Q: A phenylalanine sits beside a tryptophan on one of the target's helices. What is this protein, and what are the sequences?

A: It is a beta-lactamase from Sulfurovum, possibly just one domain, and its partner is a 71-residue minibinder.

Target: MKRSLTRCSVSSVWESKMQDIEIYILGGLALFTLWFIRHTINYYYGQKRKLKQLHRFAKEGDLEAQQHLAKRYRRGDMVRKSCEQAAFWYQRAAFSGDEEAKGFLQQFFENHKKRC

Starting binder: PPHGNIAAYFNGSPEARRAFMREFHAFRIEKYREEYAEEELSPEELEQLFRDNFPLTDNEIEILREVLREQ

Structure prediction before any mutation:
């Protein structure tokens, strides 16, 4: 008689505990993945909302918004890089007295090239 | 004017601001015609491209129309 029908082997109990640990690990990974996806989506849409607000304020004549928007276009920060878009917004800032904008426009027209 | 000291454009004169906007429009029109060389854009199509890409004021649009008529 090798074993009773009612006795669980140590390996059977061990395998059950290892399966529980694996479920906890998989659950933890799933929760982290969902958090990461949600966090990434929230960040992306937050940046898009900031960009919309920046465009609105720049249209209304806010000098700081015009400078920031021009810098985003100059660097390609959440927008397709465009030296001409940067020049457009810098020209509005320059007419409001912004010396940084004047310096950029000087370079832009002297070179009228890819680099900005 | 663009190759010299462009500080004269920013002395606050309405004529200087107008001159700068005329230069910007002329430059941008050239770029649109290069980009769309095979389409032979009409002045109305060029104006719409400007309106779609730049939030122009009414004054800046009028300056654009003047530049387009002179071509």
């Amino acid at each position: 008689m090798k074993r009773s029908l009612t006795r669980c082997s140590v390996s059977s109990v061990w395998e059950s505990k290892m399966q529980d640990i694996e479920i906890y690990i998989l659950g933890g990974l799933a929760l982290f993945t969902l958090w990461f996806i949600r966090h990434t989506i929230n960040y992306y849409y937050g940046q898009k909302r900031k960009l919309k607000q920046l465009h609105r304020f720049a249209k209304e004549g806010d000098l700081e918004a015009q400078q920031h928007l021009a810098k985003r276009y100059r660097r390609g920060d959440m927008v397709r890089k465009s030296c001409e878009q940067a020049a457009f917004w810098y020209q509005r800032a320059a007419f409001s007295g912004d010396e940084e904008a004047k310096g950029f426009l000087q370079q832009f027209f002297e070179n009228h090239k890819k680099r900005c | 004017p663009p190759h010299g000291n462009i500080a004269a454009y920013f002395n606050g004169s309405p004529e200087a601001r107008r001159a700068f906007m005329r230069e910007f429009h002329a430059f941008r029109i050239e770029k649109y015609r290069e980009e769309y060389a095979e389409e032979e854009l009409s002045p109305e199509e060029l104006e719409q491209l400007f309106r779609d890409n730049f939030p122009l004021t009414d004054n800046e649009i009028e300056i654009l129309r003047e530049v387009l008529r002179e071509q």

The pair is Phe88 and Trp89. All swaps are in the binder, and residues numbered above 71 are the target's. Every structure and binding effect here is computed, not measured.

Q: What do G4K, A7E and F54L do? Gly4's backbone hydrogen-bonds to Gln106, Ala7 grazes it, and Phe54 rests on Gln85 and Phe88.

A: The predicted effect is negative, so the start remains the working design. Leu54 keeps both neighbors, but Lys4 and Glu7 make no lasting contact. The lost hydrogen bond may contribute.

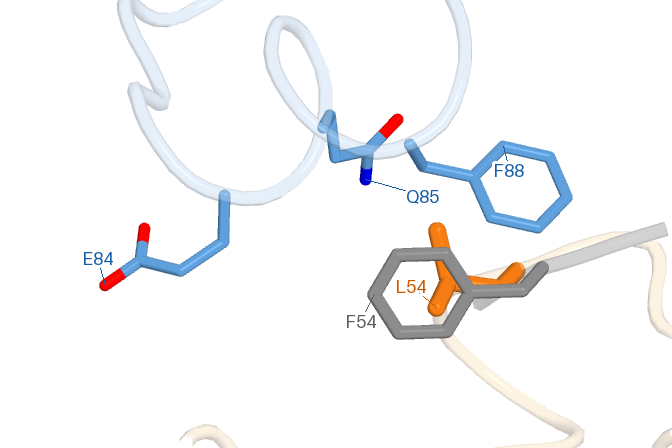
F54L near Glu84, Gln85 and Phe88, with the old side chain gray, the new one orange and target residues blue. Dashes in these pictures mark polar contacts in a single prediction; a bond that most other predictions lack is treated as absent in the text.

Q: And N11D, A16G and P55E? Only Pro55 touches the target, at its Lys59, Phe88, Trp89 and Arg92.

A: The calculation favors them, and this becomes the working design. Glu55 loses Phe88 but keeps the rest, Gly16 brushes Phe95, and Asp11 makes no steady contact. An acid may suit the nearby positive charges, though no swap is isolated.

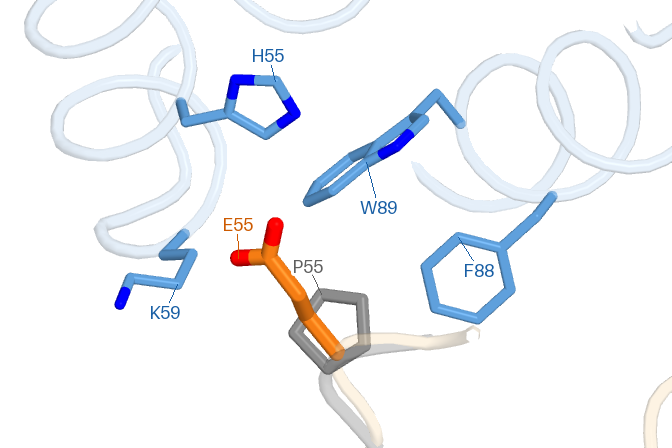
P55E near the target's His55, Lys59, Phe88 and Trp89.

Q: What about R28L, F50L and E55P? Arg28 forms a salt bridge with Glu84, Phe50 is off the interface, and Glu55 sits as just described.

A: This variant is predicted to bind more tightly and becomes the working design. Pro55 regains Phe88, Leu28 lies against Glu84, and binder Lys31 takes over the salt bridge, while Leu50 stays clear. Restored packing may help, but position 55 has now changed both ways in favored steps, so its share is uncertain.

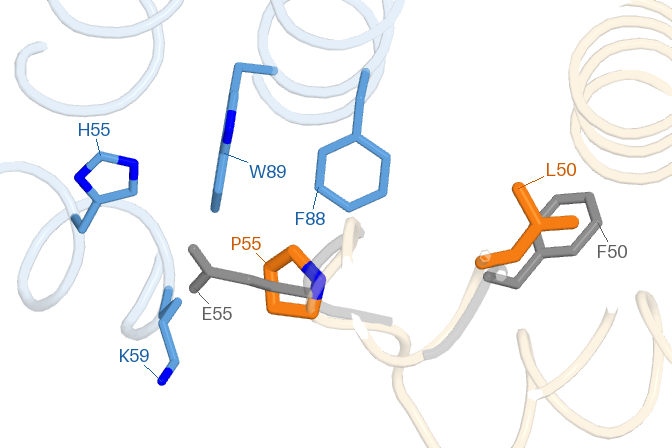
E55P and F50L, with the target's His55, Lys59, Phe88 and Trp89.

Q: Next come P2F, F24Y and F27V. Pro2 is free, Phe24 covers Ala87 and Phe88, and Phe27 meets Glu84, Phe108 and Lys113.

A: They are disfavored by the calculation. Phe2 reaches Phe109 and Tyr24 hydrogen-bonds to Glu84's backbone, but Val27 loses Glu84 and Lys113, and binder Glu23 loses its salt bridge to Lys113. Valine may be too short here.

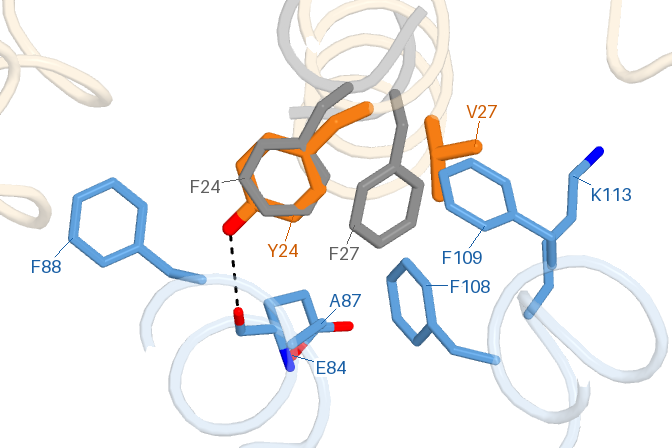
F24Y and F27V among Glu84, Ala87, Phe88, Phe108 and Lys113.

Q: How do R17E, E23Q and F27L fare? Arg17 lies on Phe95, Glu23 contacts Phe109 and Lys113, and Phe27 spans Glu84, Phe108 and Lys113.

A: Predicted binding is weaker. Glu17 still meets Phe95, and Leu27 shifts to Phe108, Phe109 and His112. Neutral Gln23 cannot form the salt bridge, a possible cost.

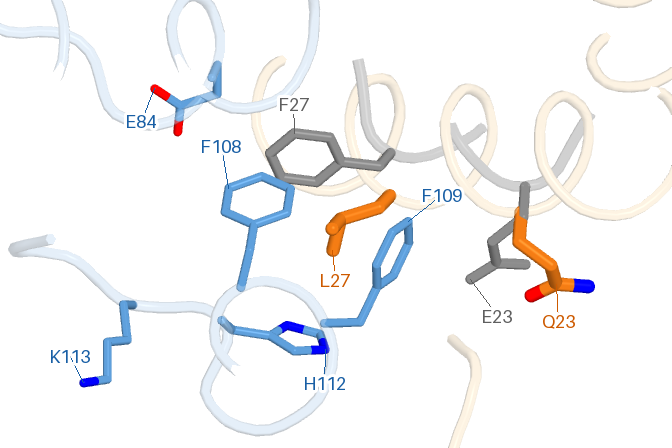
F27L and E23Q near Phe108, Phe109, His112 and Lys113.

Q: What if R17E comes with F20P and L56I? Arg17 touches Phe95, Phe20 nestles among Gln91, Phe95, Leu105 and Phe109, and Leu56 touches Phe88.

A: The predicted effect is strongly negative. Glu17 and Pro20 contact only Phe95, and Ile56 leaves Phe88. Proline probably underfills this hydrophobic patch and strains the binder's first helix.

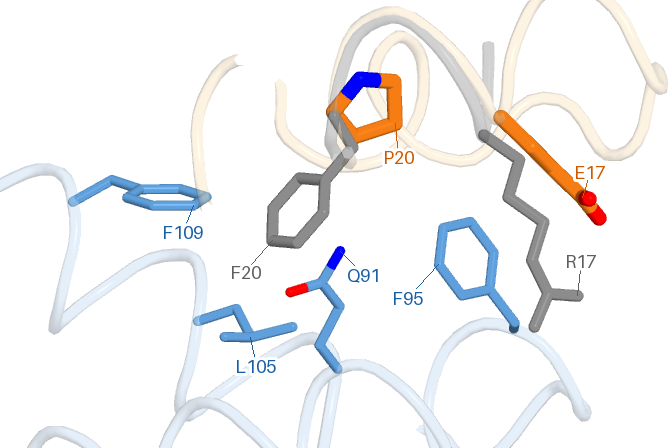
F20P and R17E facing Gln91, Phe95, Leu105 and Phe109.

Q: And F10E, R17I and F24L? Phe10 sits on Ala94, Phe95 and Lys102, Arg17 on Phe95, and Phe24 on Ala87 and Phe88.

A: The calculation heavily disfavors them. Ile17 keeps Phe95, but Glu10 merely skims Gln106, Leu24 trades Phe88 for Gln91, and both backbone bonds to Gln106 vanish. Removing two rings likely uncovers nonpolar surface that a charged glutamate suits poorly.

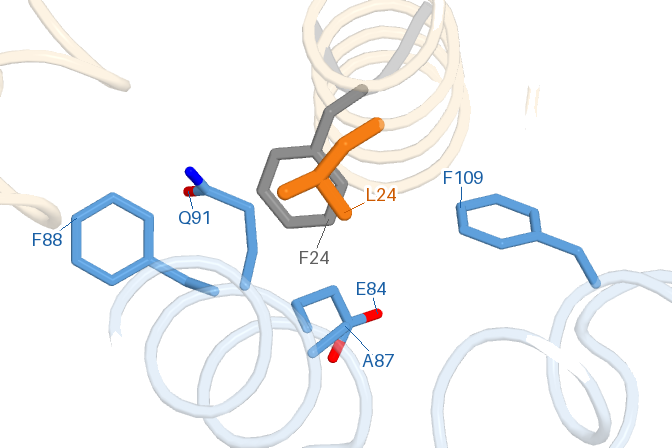
F24L beside Ala87, Phe88 and Gln91.

Q: What follows from Y9T, F20Y and K31L? Tyr9 grazes Phe95, Phe20 occupies its hydrophobic patch, and Lys31 pairs with Glu84.

A: This version is predicted to bind more weakly. Tyr20 hydrogen-bonds to Gln91 but loses Leu105, Thr9 falls away, and Leu31 touches Glu84 without a charge to pair. The new bond apparently cannot offset the losses.

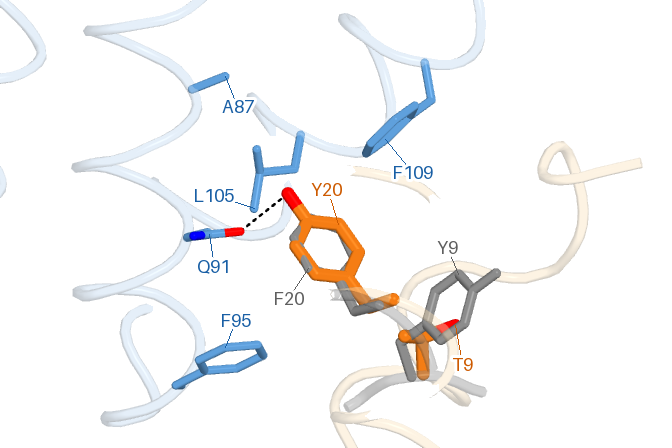
F20Y and Y9T, with Gln91, Phe95, Leu105 and Phe109.

Q: Consider I6L, F27L and F54M. Ile6 contacts Leu105, Gln106 and Phe109; Phe27, Glu84, Phe108 and Lys113; and Phe54, Glu84, Gln85 and Phe88.

A: Predicted binding is about unchanged, and the working design stays. Leu6 and Met54 keep the same neighbors, while Leu27 again moves toward Phe109 and His112. Similar hydrophobic side chains seem acceptable. The salt bridges from Glu23 and Lys31 both disappear, so neither looks essential.

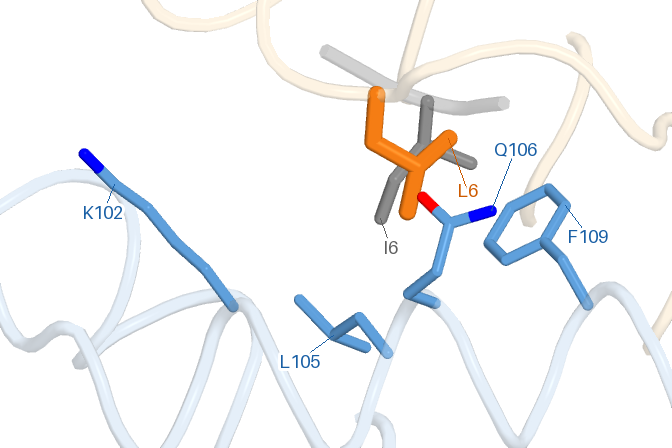
I6L near Leu105, Gln106 and Phe109.

Q: What of Y9R, L56I and E60D? Tyr9 brushes Phe95, Leu56 leans on Phe88, and Glu60 pairs with Arg92.

A: The predicted effect is roughly neutral, and the swaps are not kept. Arg9 and Ile56 make only glancing contacts, shorter Asp60 misses Arg92, and the backbone bonds to Gln106 go. These interactions appear dispensable here.

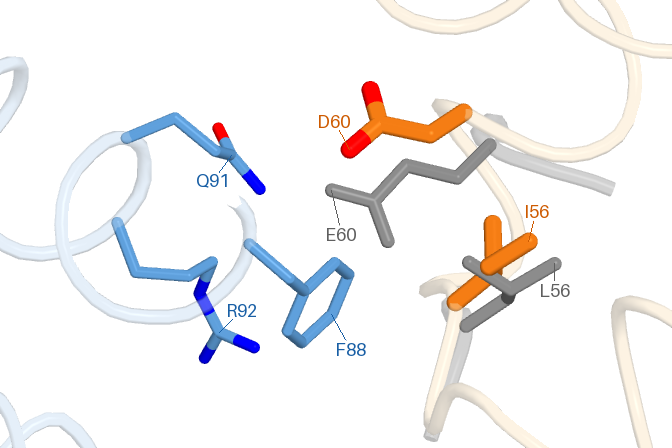
L56I and E60D near Phe88, Gln91 and Arg92.

Q: Then P2G, F10Y and F27R? Pro2 has no steady partner, Phe10 covers Ala94, Phe95 and Lys102, and Phe27 lies across Glu84, Phe108 and Lys113.

A: The calculation disfavors this step. Gly2 stays free, Tyr10 retains only Lys102, and Arg27 hydrogen-bonds to Phe108's backbone but leaves Glu84 and Lys113. Added polarity may fit both ring sites poorly.

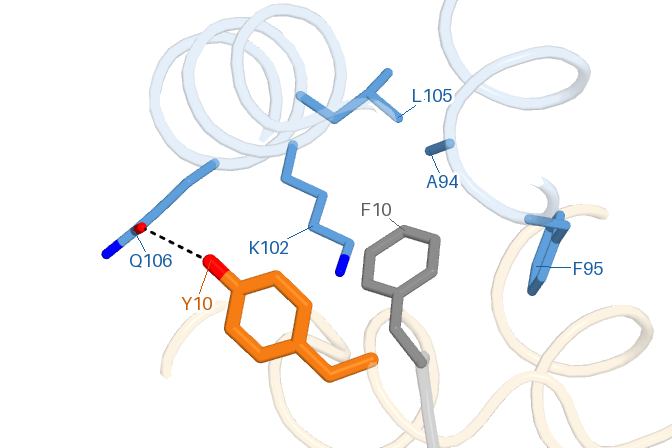
F10Y beside Ala94, Phe95 and Lys102.

Q: How about F24R, F54Y and E60R? Phe24 and Phe54 both touch Phe88, and Glu60 pairs with Arg92.

A: Far weaker binding is predicted. No reliable arrangement of the complex emerges, so new contacts are unknown. Plausibly, Arg24 puts charge on nonpolar surface and Arg60 repels Arg92.

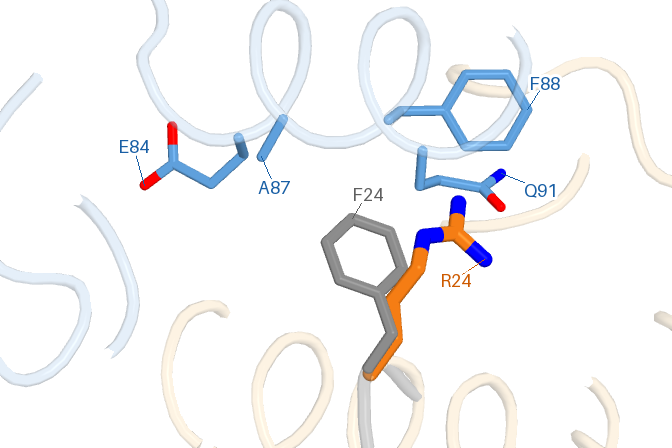
F24R laid onto the earlier design's pose, with Glu84, Ala87, Phe88 and Gln91.

Q: And I6L, F10L and F24Y? Ile6 lies along Leu105, Gln106 and Phe109, Phe10 on Ala94, Phe95 and Lys102, and Phe24 on Ala87 and Phe88.

A: Together they have a large negative predicted effect. Leu6 loses its backbone bond and Leu10 keeps only Lys102, although Tyr24 bonds to the target's backbone. Since I6L was tolerated earlier, the two ring changes are likelier causes.

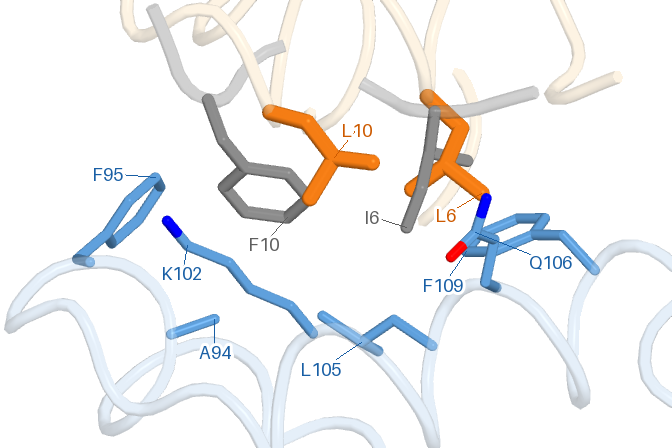
I6L and F10L among Ala94, Phe95, Lys102, Leu105 and Gln106.

Q: What happens with P2F, F54L and N59G? Binder Pro2 and Asn59 lack steady contacts, while Phe54 meets Glu84, Gln85 and Phe88.

A: The variant is predicted to bind more weakly. Phe2 reaches Phe109, but binder Ile6 and Glu23 leave it. Gly59 stays clear, and Leu54 loses Glu84, perhaps lacking the reach of phenylalanine or methionine.

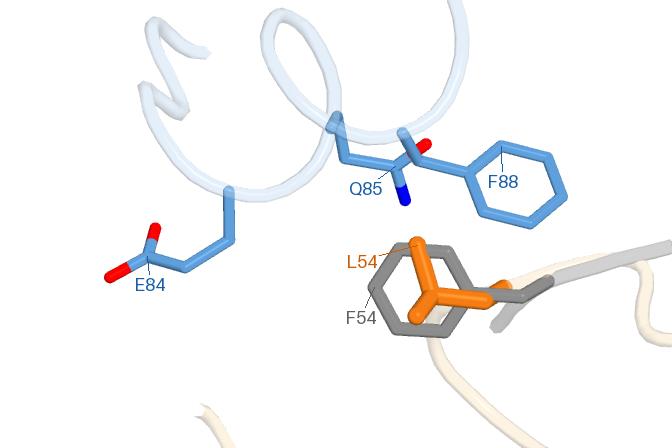
F54L against Glu84, Gln85 and Phe88.

Q: What do F10Y, L56W and E60D bring? Phe10 contacts Ala94, Phe95 and Lys102; Leu56, Phe88; and Glu60, Arg92.

A: Their predicted effect is negative. Tyr10 and Trp56 keep the same partners, and Asp60 only brushes Arg92, a loss tolerated before. The contacts do not explain this result.

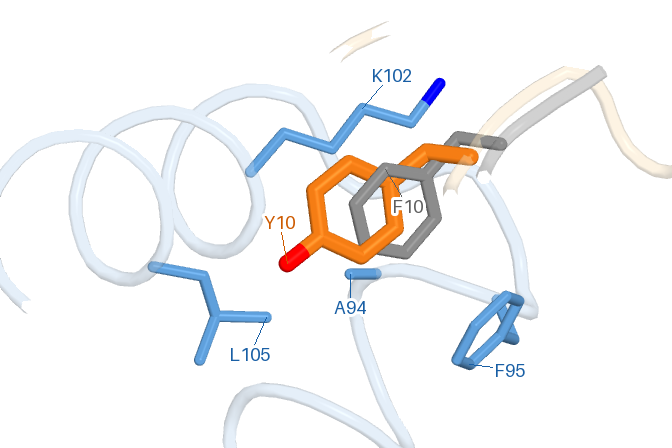
F10Y with Ala94, Phe95, Lys102 and Leu105.

Q: And F27V, L28Q and L50F? Phe27 touches Glu84, Phe108 and Lys113, Leu28 touches Glu84, and Leu50 is off the interface.

A: These are disfavored by the calculation. Val27 again loses Glu84 and Lys113, Gln28 stays on Glu84, and Phe50 makes no steady contact. Binder Glu30 replaces Glu23 opposite Lys113. Valine's small size may matter, as may losing either leucine.

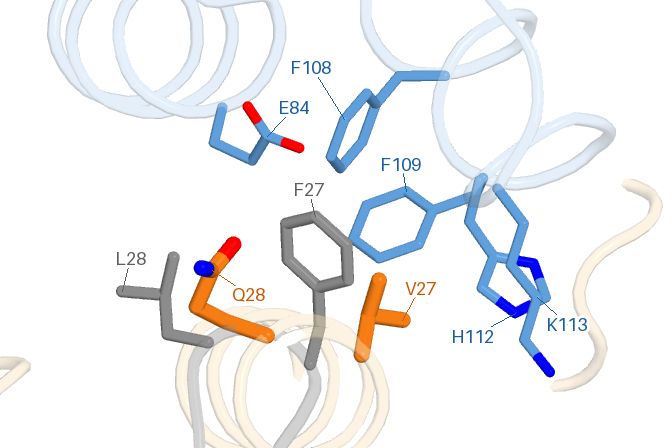
F27V and L28Q near Glu84, Phe108, His112 and Lys113.

Q: What about F20V, E23Q and F54L? Phe20 contacts Gln91, Phe95, Leu105 and Phe109; Glu23, Phe109 and Lys113; and Phe54, Glu84, Gln85 and Phe88.

A: Predicted binding is much weaker. Val20 and Gln23 hardly reach the target, and Leu54 keeps only Phe88. Emptying the Phe20 site is probably the largest cost, echoing the proline variant.

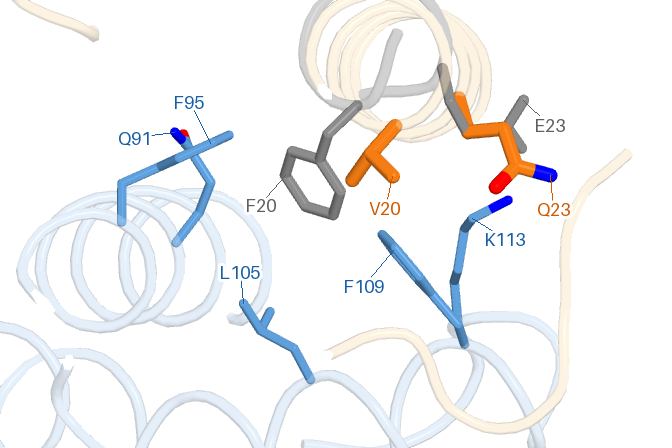
F20V and E23Q facing Gln91, Phe95, Leu105, Phe109 and Lys113.

Q: Which design comes out best?

A: The working design from the third step, carrying N11D, A16G, R28L and F50L. It is predicted to bind far more tightly than the start, with a confidently modelled interface.

Final binder: PPHGNIAAYFDGSPEGRRAFMREFHAFLIEKYREEYAEEELSPEELEQLLRDNFPLTDNEIEILREVLREQ

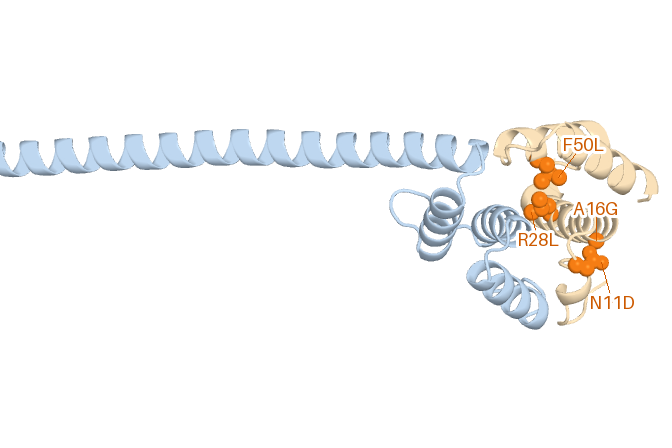
The final complex, with the target pale blue, the binder pale orange and side chains that differ from the start as orange spheres.

Q: What does this target want from a binder?

A: The predictions favor phenylalanine at binder positions 10, 20 and 24, covering the surface around Phe88, Phe95, Leu105 and Phe109. Every step replacing one was disfavored, though always alongside other swaps. They also favor sizable hydrophobic side chains nearby: isoleucine or leucine at 6, phenylalanine or possibly leucine at 27, and phenylalanine or methionine at 54.

Salt bridges from Glu23, Lys31 and Glu60 complement the target's charges but seem secondary. The calculations argue against shrinking or charging the central rings, or turning them into tyrosines for an extra hydrogen bond.